Researcher: A tyrosine on a strand near the N-terminus stands out at this site, among many acidic residues. The target is a YubB ferredoxin-like domain-containing protein from Sphingomonadales.

Its sequence is: MADYYTQGSFAFTCSHAEMALIEEAFQASHDLENGDTPSQPTPEFLAAFPPTSPDDPWSGFVTLFDDPEFPSFGVEFEGGNTLDQPGVSTVSMWSMIDFQPAALAALIHRCCQETVRQAPIGFEFGFSCSRARRDGFGGGWCAVFADRIEIETTRQALSLALEGGIL

The starting design, an 87-residue minibinder, is: ESRAARQVMEDDNGNRAVLRARKSDDDDGTTIYFRLTVDEDGREHELERTIVIDRDGNVTIEEERDDDYDFDRNFDWDRIYRFLRRI

Structure prediction before any mutation:
Amino acid sequence: MADYYTQGSFAFTCSHAEMALIEEAFQASHDLENGDTPSQPTPEFLAAFPPTSPDDPWSGFVTLFDDPEFPSFGVEFEGGNTLDQPGVSTVSMWSMIDFQPAALAALIHRCCQETVRQAPIGFEFGFSCSRARRDGFGGGWCAVFADRIEIETTRQALSLALEGGIL
Amino acid sequence: ESRAARQVMEDDNGNRAVLRARKSDDDDGTTIYFRLTVDEDGREHELERTIVIDRDGNVTIEEERDDDYDFDRNFDWDRIYRFLRRI
């Protein structure tokens, strides 16, 4: 029986307002994943994650995740004013086990619009396995732009190369 | 205090599986809830289990599962329960 891991570690800068929204999202994720009801969301949170159901203020937020009943980003995170620059926060996110690239890219896209309009935010991730399974290894990257998210994996790139699709 | 965890694994036949668990401790005891999902040939099978350990150490287990997949034979349950204890 083998275990499969998704792994990543990255950092970026954003505004204090963007950092506050990320912190609110991680608190909501933690509460919801544990079966608890989060605190009333801020107007900024509701604007970033508009509800898809009027009865549930979290209905928009949980669409970021592959399982809305366990809305996990899969990372530890840390943020603060470590750059000695007014209005700038540094955010670090990491996991050796359950890094969730698509959810994290969506989080950044929804929360960090001012930052990504100036420059995109990107990160890499890896796949590994507790045994030497043929499909247990690889990786990819995400790039978050103001108007889109790009996600690419080494498996997709390899599959394209083997089919002679290098154009 | 509450904790949650997720682990991607295989069943004994090499099918991809995901264990999702949460564990809470309070004055009344410990509750562990988990959901184990397996993708067998594009079909998803699910087991849910809630384990309640009261203050006196009495254990109650509630469970729901799909009938068309043998969860009991296809997993190493000693390993799964060791994982759940470590949360």
């Amino acid at each position: 029986m083998a275990d499969y891991y998704t792994q990543g570690s990255f950092a970026f800068t954003c505004s204090h307002a963007e950092m506050a929204l990320i912190e609110e999202a991680f608190q909501a994720s933690h509460d919801l994943e544990n079966g608890d009801t989060p605190s009333q969301p801020t107007p900024e949170f509701l604007a970033a994650f508009p509800p898809t159901s009027p009865d549930d203020p979290w209905s928009g937020f949980v669409t970021l995740f592959d399982d809305p009943e366990f809305p996990s980003f899969g990372v530890e995170f840390e943020g603060g004013n470590t750059l000695d620059q007014p209005g700038v926060s540094t955010v670090s996110m990491w996991s050796m086990i359950d890094f969730q690239p698509a959810a994290l890219a969506a989080l950044i896209h929804r929360c960090c619009q001012e930052t990504v309009r100036q420059a995109p935010i990107g990160f890499e991730f890896g796949f590994s396995c507790s045994r030497a399974r043929r499909d247990g290894f690889g990786g990819g990257w995400c790039a978050v732009f103001a108007d889109r998210i790009e996600i690419e994996t080494t498996r997709q790139a390899l599959s394209l190369a083997l089919e002679g699709g290098i154009l | 205090e509450s904790r949650a965890a997720r682990q991607v694994m295989e069943d004994d036949n090499g099918n991809r599986a995901v264990l999702r668990a949460r564990k809470s401790d309070d004055d009344d005891g410990t509750t562990i809830y988990f959901r184990l999902t397996v993708d067998e040939d594009g079909r998803e099978h699910e087991l849910e289990r809630t384990i309640v350990i009261d203050r006196d150490g009495n254990v109650t287990i509630e469970e729901e599962r799909d009938d068309d997949y043998d969860f009991d034979r296809n997993f190493d349950w000693d390993r799964i329960y060791r994982f759940l204890r470590r949360i």

Modeller: The binder's first strand pairs with the backbone of that tyrosine, target Tyr4, and of target Ala2, while binder arginines reach the acidic residues. All structures and outcomes here are computed, so the rankings reflect predictions and not measured affinities. Each trial mutates the working design, the best so far.

Researcher: What does Gln7Tyr do in that first strand?

Modeller: It is predicted to weaken binding greatly. The tyrosine still lies against target Asp3 and adds a hydrogen bond to it, but binder Arg3 and Ala4 lose their backbone hydrogen bonds to target Asn34, and binder Glu10 loses one to target Ala2. The ring may unsettle the strand.

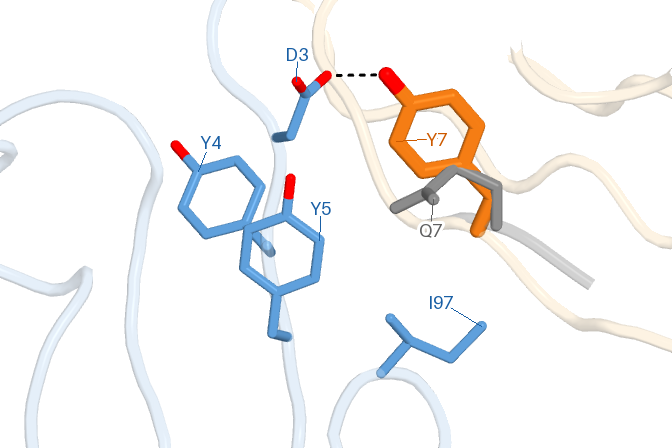
Gln7Tyr is shown near target Asp3 and Tyr4, with the old side chain gray, the new one orange and target residues blue. Only one of the repeated predictions is pictured each time, with dashes for its possible hydrogen bonds; the text counts only contacts that most of the models share.

Researcher: And Ala4Gly with Val8Tyr, on the same strand?

Modeller: The pair ranks lower. Glycine gives up the hydrogen bond to target Asn34 and most contact with target Glu33, while the tyrosine keeps valine's backbone pairing and packing with target Tyr4. Either added flexibility or added bulk could be responsible.

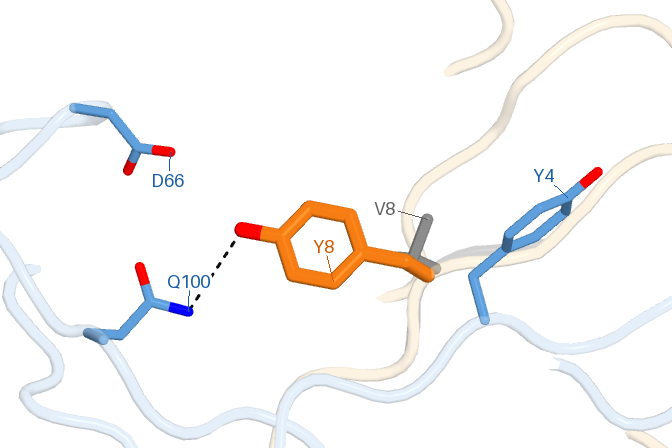
Val8Tyr is shown with target Tyr4, Asp66 and Gln100.

Researcher: What about Arg3Gln in the opening loop, with Arg20Phe in the second strand?

Modeller: Predicted binding is about the same. Glutamine loses the backbone hydrogen bond to target Asn34. Phenylalanine still meets target Phe70 but cannot form a salt bridge with target Asp67, suggesting that this bridge is dispensable.

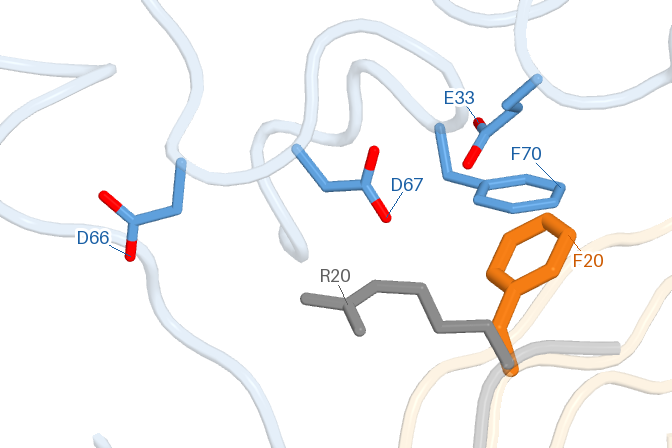
Arg20Phe is shown with target Asp66, Asp67 and Phe70.

Researcher: Suppose Arg20Pro comes with Arg79Tyr, in the helix?

Modeller: The ranking hardly moves. Proline retains only the contact with target Phe70. Tyrosine stays against target Met1 and replaces the salt bridge to target Asp3 with a hydrogen bond and packing, which may compensate.

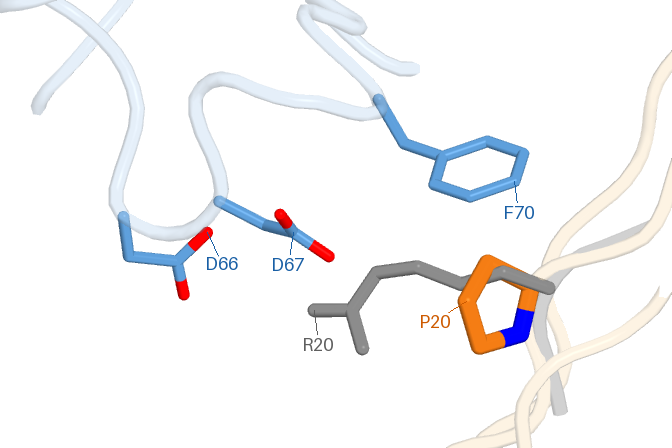
Arg20Pro is shown with target Asp66, Asp67 and Phe70.

Researcher: How do Arg16Leu and Glu44Asp fare, in the second and fourth strands?

Modeller: They leave predicted binding essentially unchanged. Leucine rests on target Tyr4 as arginine does, so that contact seems to need no charge. Binder position 44 has no consistent target contact either way.

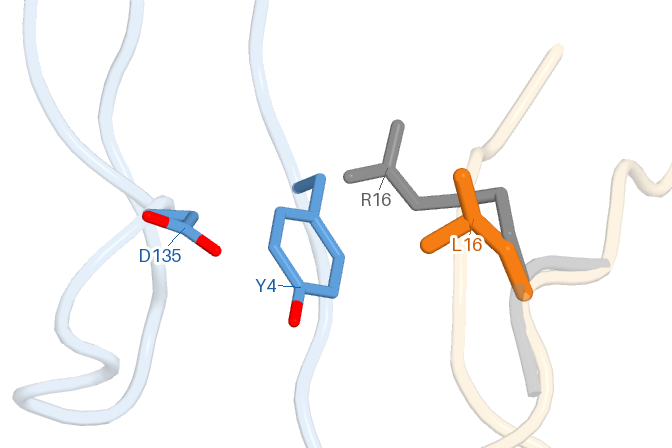
Arg16Leu is shown with target Tyr4 and Asp135.

Researcher: And Ala21Ser with Arg35Lys, in the second and third strands?

Modeller: This trial is predicted to diminish binding. Lysine keeps the salt bridges to target Asp67 and Glu69 and the packing against target Phe70, which binder position 21 only grazes before and after. The contacts don't explain the drop.

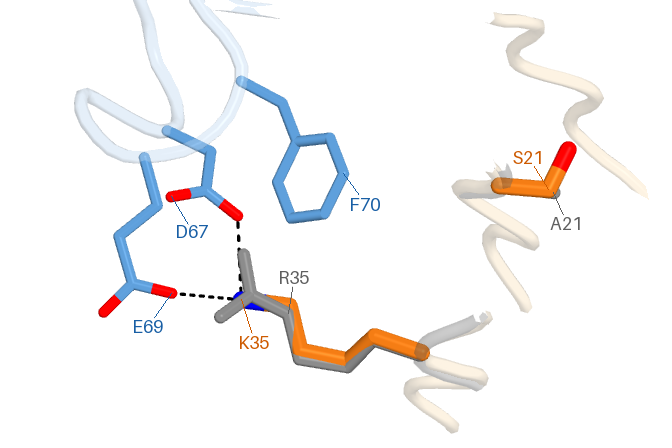
Arg35Lys and Ala21Ser are shown with target Asp67, Glu69 and Phe70.

Researcher: What about Arg6Asn, in the first strand, with Arg35His?

Modeller: That ranks far lower. Asparagine trades salt bridges with target Asp66 and Asp98 for a backbone hydrogen bond to the latter. Histidine loses the bridges to target Asp67 and Glu69. Removing both positive charges probably suits this acidic surface poorly, though their effects can't be separated.

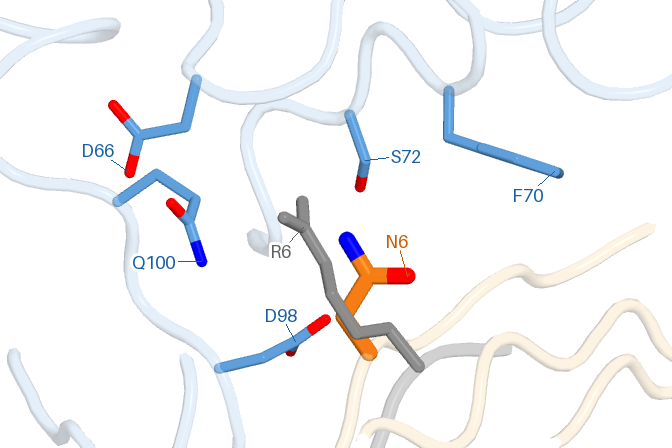
Arg6Asn is shown with target Asp66, Phe70 and Asp98.

Researcher: What happens with Ala4Glu and, in the second strand, Arg22Lys?

Modeller: The design ranks about level. Glutamate keeps contact with target Glu33 and reaches target Phe70, but loses the backbone hydrogen bond to target Asn34. Lysine shifts from that asparagine to target Glu33, hydrogen bonding to its backbone. Gains and losses may cancel.

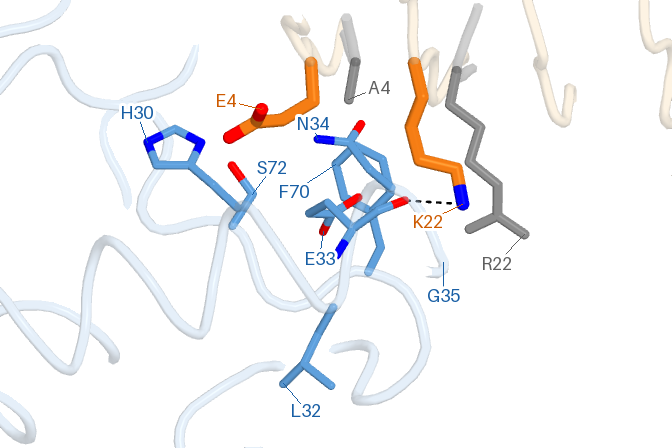
Arg22Lys and Ala4Glu are shown with target Glu33, Asn34 and Phe70.

Researcher: And the loop mutations Asp12Glu and Asp76Glu?

Modeller: Predicted binding holds steady. Both lengthen a side chain without changing its charge: binder position 12 now settles against target Met1, and position 76 stays there. The starting sequence is still the working design.

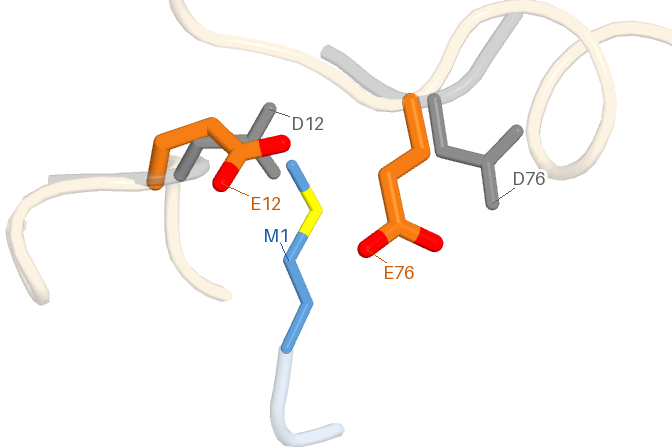
Asp76Glu and Asp12Glu are shown with target Met1.

Researcher: What does Val8Ala do alone?

Modeller: It is predicted to strengthen binding, and it enters the working design. Alanine preserves the backbone pairing and packing with target Tyr4. Binder Arg35 gains packing against target Glu69, while binder Arg6 loses its bridge to target Asp98. A smaller side chain may let the paired strands fit together more easily.

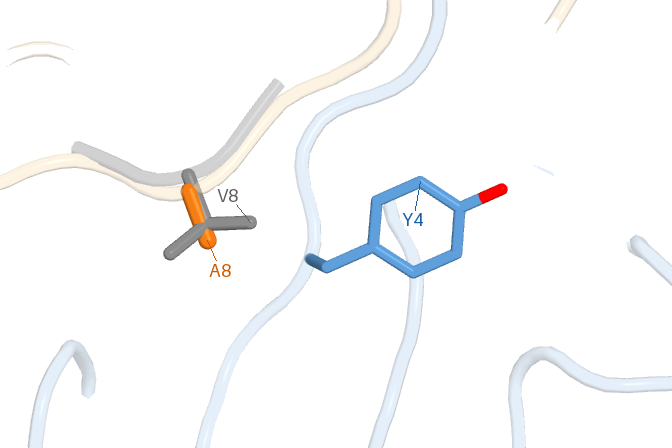
Val8Ala is shown with target Tyr4.

Researcher: How about Glu10Phe and Asp11Glu, further along that strand?

Modeller: They rank lower. Phenylalanine touches only target Met1, losing the backbone pairing with target Ala2, the hydrogen bond to target Tyr4 and the salt bridge to target Arg133. Binder Glu11 takes over the pairing and the bridge, but the pose shifts and contacts with target Glu33 and Asn34 are lost. The strand apparently slips to keep a glutamate there.

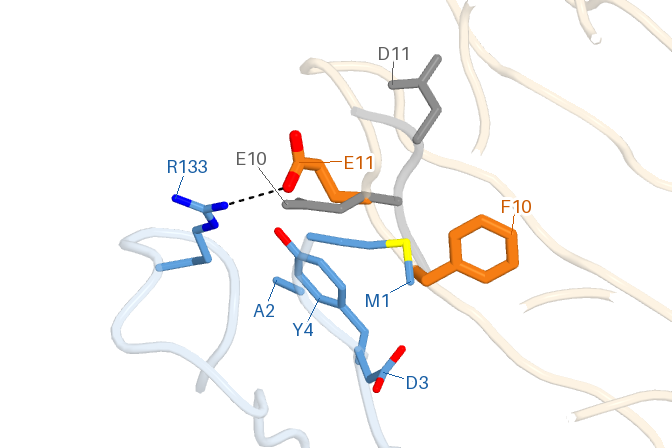
Glu10Phe and Asp11Glu are shown with target Met1, Ala2, Tyr4 and Arg133.

Researcher: And Ser2Asp, in the opening loop, with Arg79Leu?

Modeller: Together they are predicted to weaken binding. Aspartate still touches target Asn34 but puts negative charge near target Asp36. Leucine stays against target Met1, losing the hydrogen bond to its backbone and the salt bridge to target Asp3. Either repulsion or the lost bonds could matter.

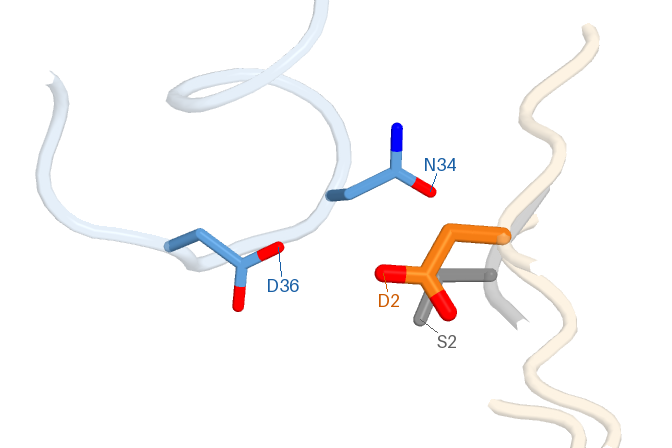
Ser2Asp is shown with target Asn34 and Asp36.

Researcher: What about Met9Phe, in the first strand, with Asp76Tyr?

Modeller: The pair ranks far lower, and no reliable pose emerges. Beforehand, binder Met9 only brushes target Ala2, Asp3 and Tyr4, and binder Asp76 lies against target Met1. The rings might crowd this region, but there are no trustworthy new contacts to confirm it.

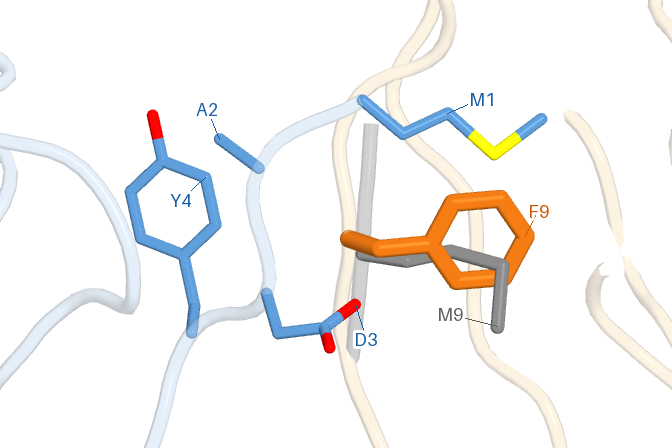
Met9Phe is shown with target Met1, Ala2, Asp3 and Tyr4.

Researcher: What of Gln7Asn with Asp66Gly, in the binder's fifth strand?

Modeller: They are predicted to boost binding, and both are carried forward. Asparagine hydrogen bonds to target Asp3, replacing glutamine's packing there and its bond to the backbone of target Tyr4. Binder position 66 makes no lasting contact either way. Salt bridges rearrange: binder Arg3 gains target Asp36, binder Arg6 switches from target Asp66 to Asp98, and binder Arg35 loses target Glu69. Asparagine's location makes it a plausible contributor, but neither mutation is isolated.

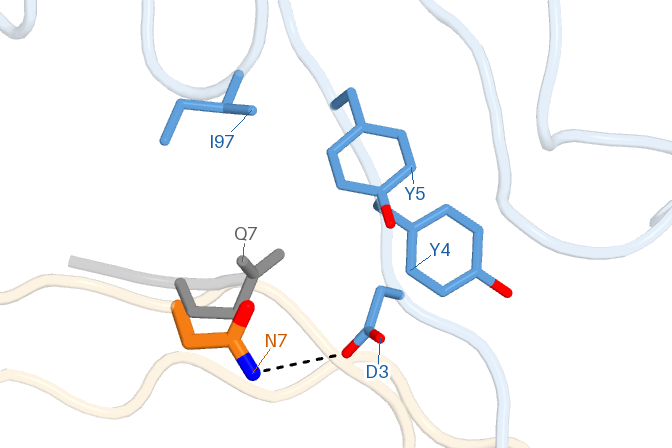
Gln7Asn is shown with target Asp3, Tyr4, Tyr5 and Ile97.

Researcher: And Ala4Met with Glu10Gly?

Modeller: This trial is predicted to diminish binding sharply. Methionine touches target Phe70 as well as Glu33. Glycine keeps the backbone pairing with target Ala2 but loses glutamate's other contacts, including those with target Tyr4 and Arg133. This suggests that backbone pairing alone is insufficient there.

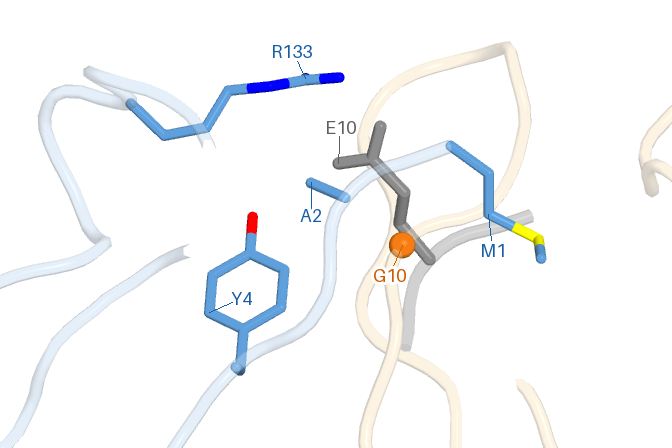
Glu10Gly is shown with target Met1, Ala2, Tyr4 and Arg133.

Researcher: How do Ser2Leu and Ala21Gly fare?

Modeller: They rank higher, and both join the working design. Where serine only skims target His30 and Asn34, leucine lies against target His30 and Glu33 and makes a backbone hydrogen bond to the histidine. Binder position 21 still scarcely reaches target Phe70. The larger nonpolar side chain may anchor the loop, though glycine could also contribute.

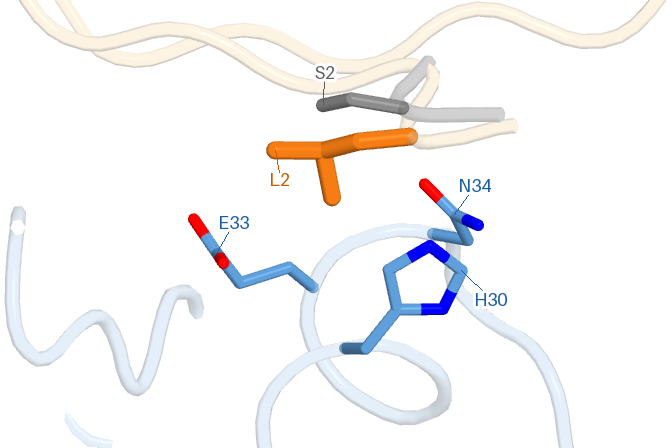
Ser2Leu is shown with target His30, Glu33 and Asn34.

Researcher: What about Arg6Met with Glu10Lys?

Modeller: They are predicted to weaken binding greatly, leaving no dependable pose. Methionine cannot keep arginine's salt bridge to target Asp98, and lysine would put positive charge where glutamate pairs with target Arg133. Both plausibly spoil the charge match.

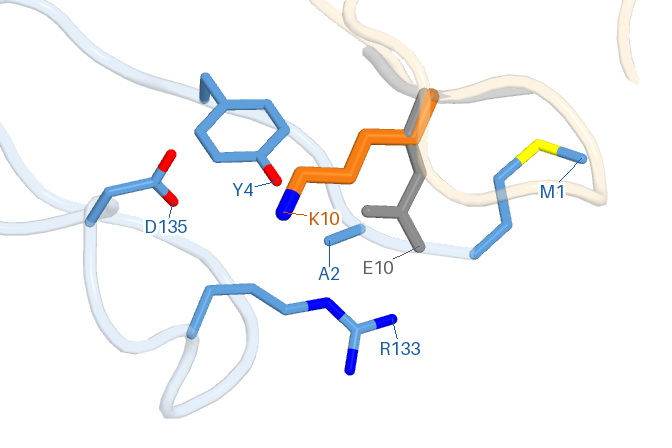
Glu10Lys is laid onto the earlier design's pose, near target Tyr4, Arg133 and Asp135.

Researcher: Which design is best overall?

Modeller: The one carrying Ser2Leu, Gln7Asn, Val8Ala, Ala21Gly and Asp66Gly. It ranks far higher than the start, and its interface is predicted with confidence.

Its sequence is: ELRAARNAMEDDNGNRAVLRGRKSDDDDGTTIYFRLTVDEDGREHELERTIVIDRDGNVTIEEERGDDYDFDRNFDWDRIYRFLRRI

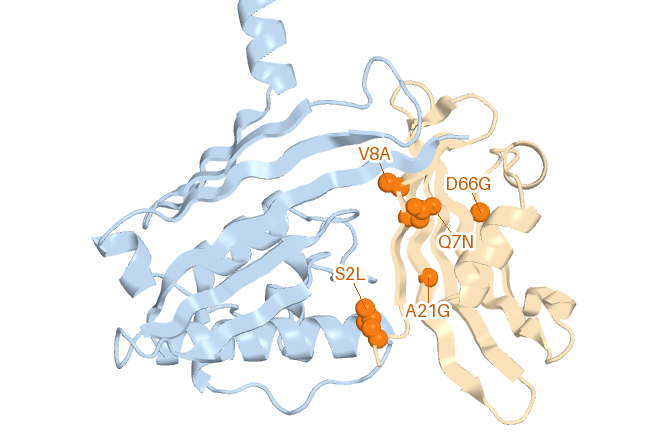
The final complex is shown with the target pale blue, the binder pale orange and side chains that differ from the start as orange spheres.

Researcher: So what does this target want from a binder?

Modeller: The predictions favor a strand paired with target Ala2 and Tyr4, with glutamate at binder position 10 reaching target Tyr4 and Arg133. They favor alanine at binder position 8, the only gain isolated by a single mutation. Paired mutations support a short polar asparagine at position 7, facing target Asp3, and a nonpolar leucine at position 2, against target His30 and Glu33.

They also favor arginines at binder positions 6 and 35, facing the target's acidic loops. Every trial replacing either of these or binder Glu10 ranks lower, though always alongside another mutation. Binder positions 16, 20 and 22 look more tolerant, at least in the starting design, and position 79 may need only a side chain that can bond to target Asp3.

The predictions argue against aromatic bulk at binder positions 7 to 10, most directly at 7. More tentatively, they discourage glycine at position 4, negative charge near target Asp36 and positive charge facing target Arg133.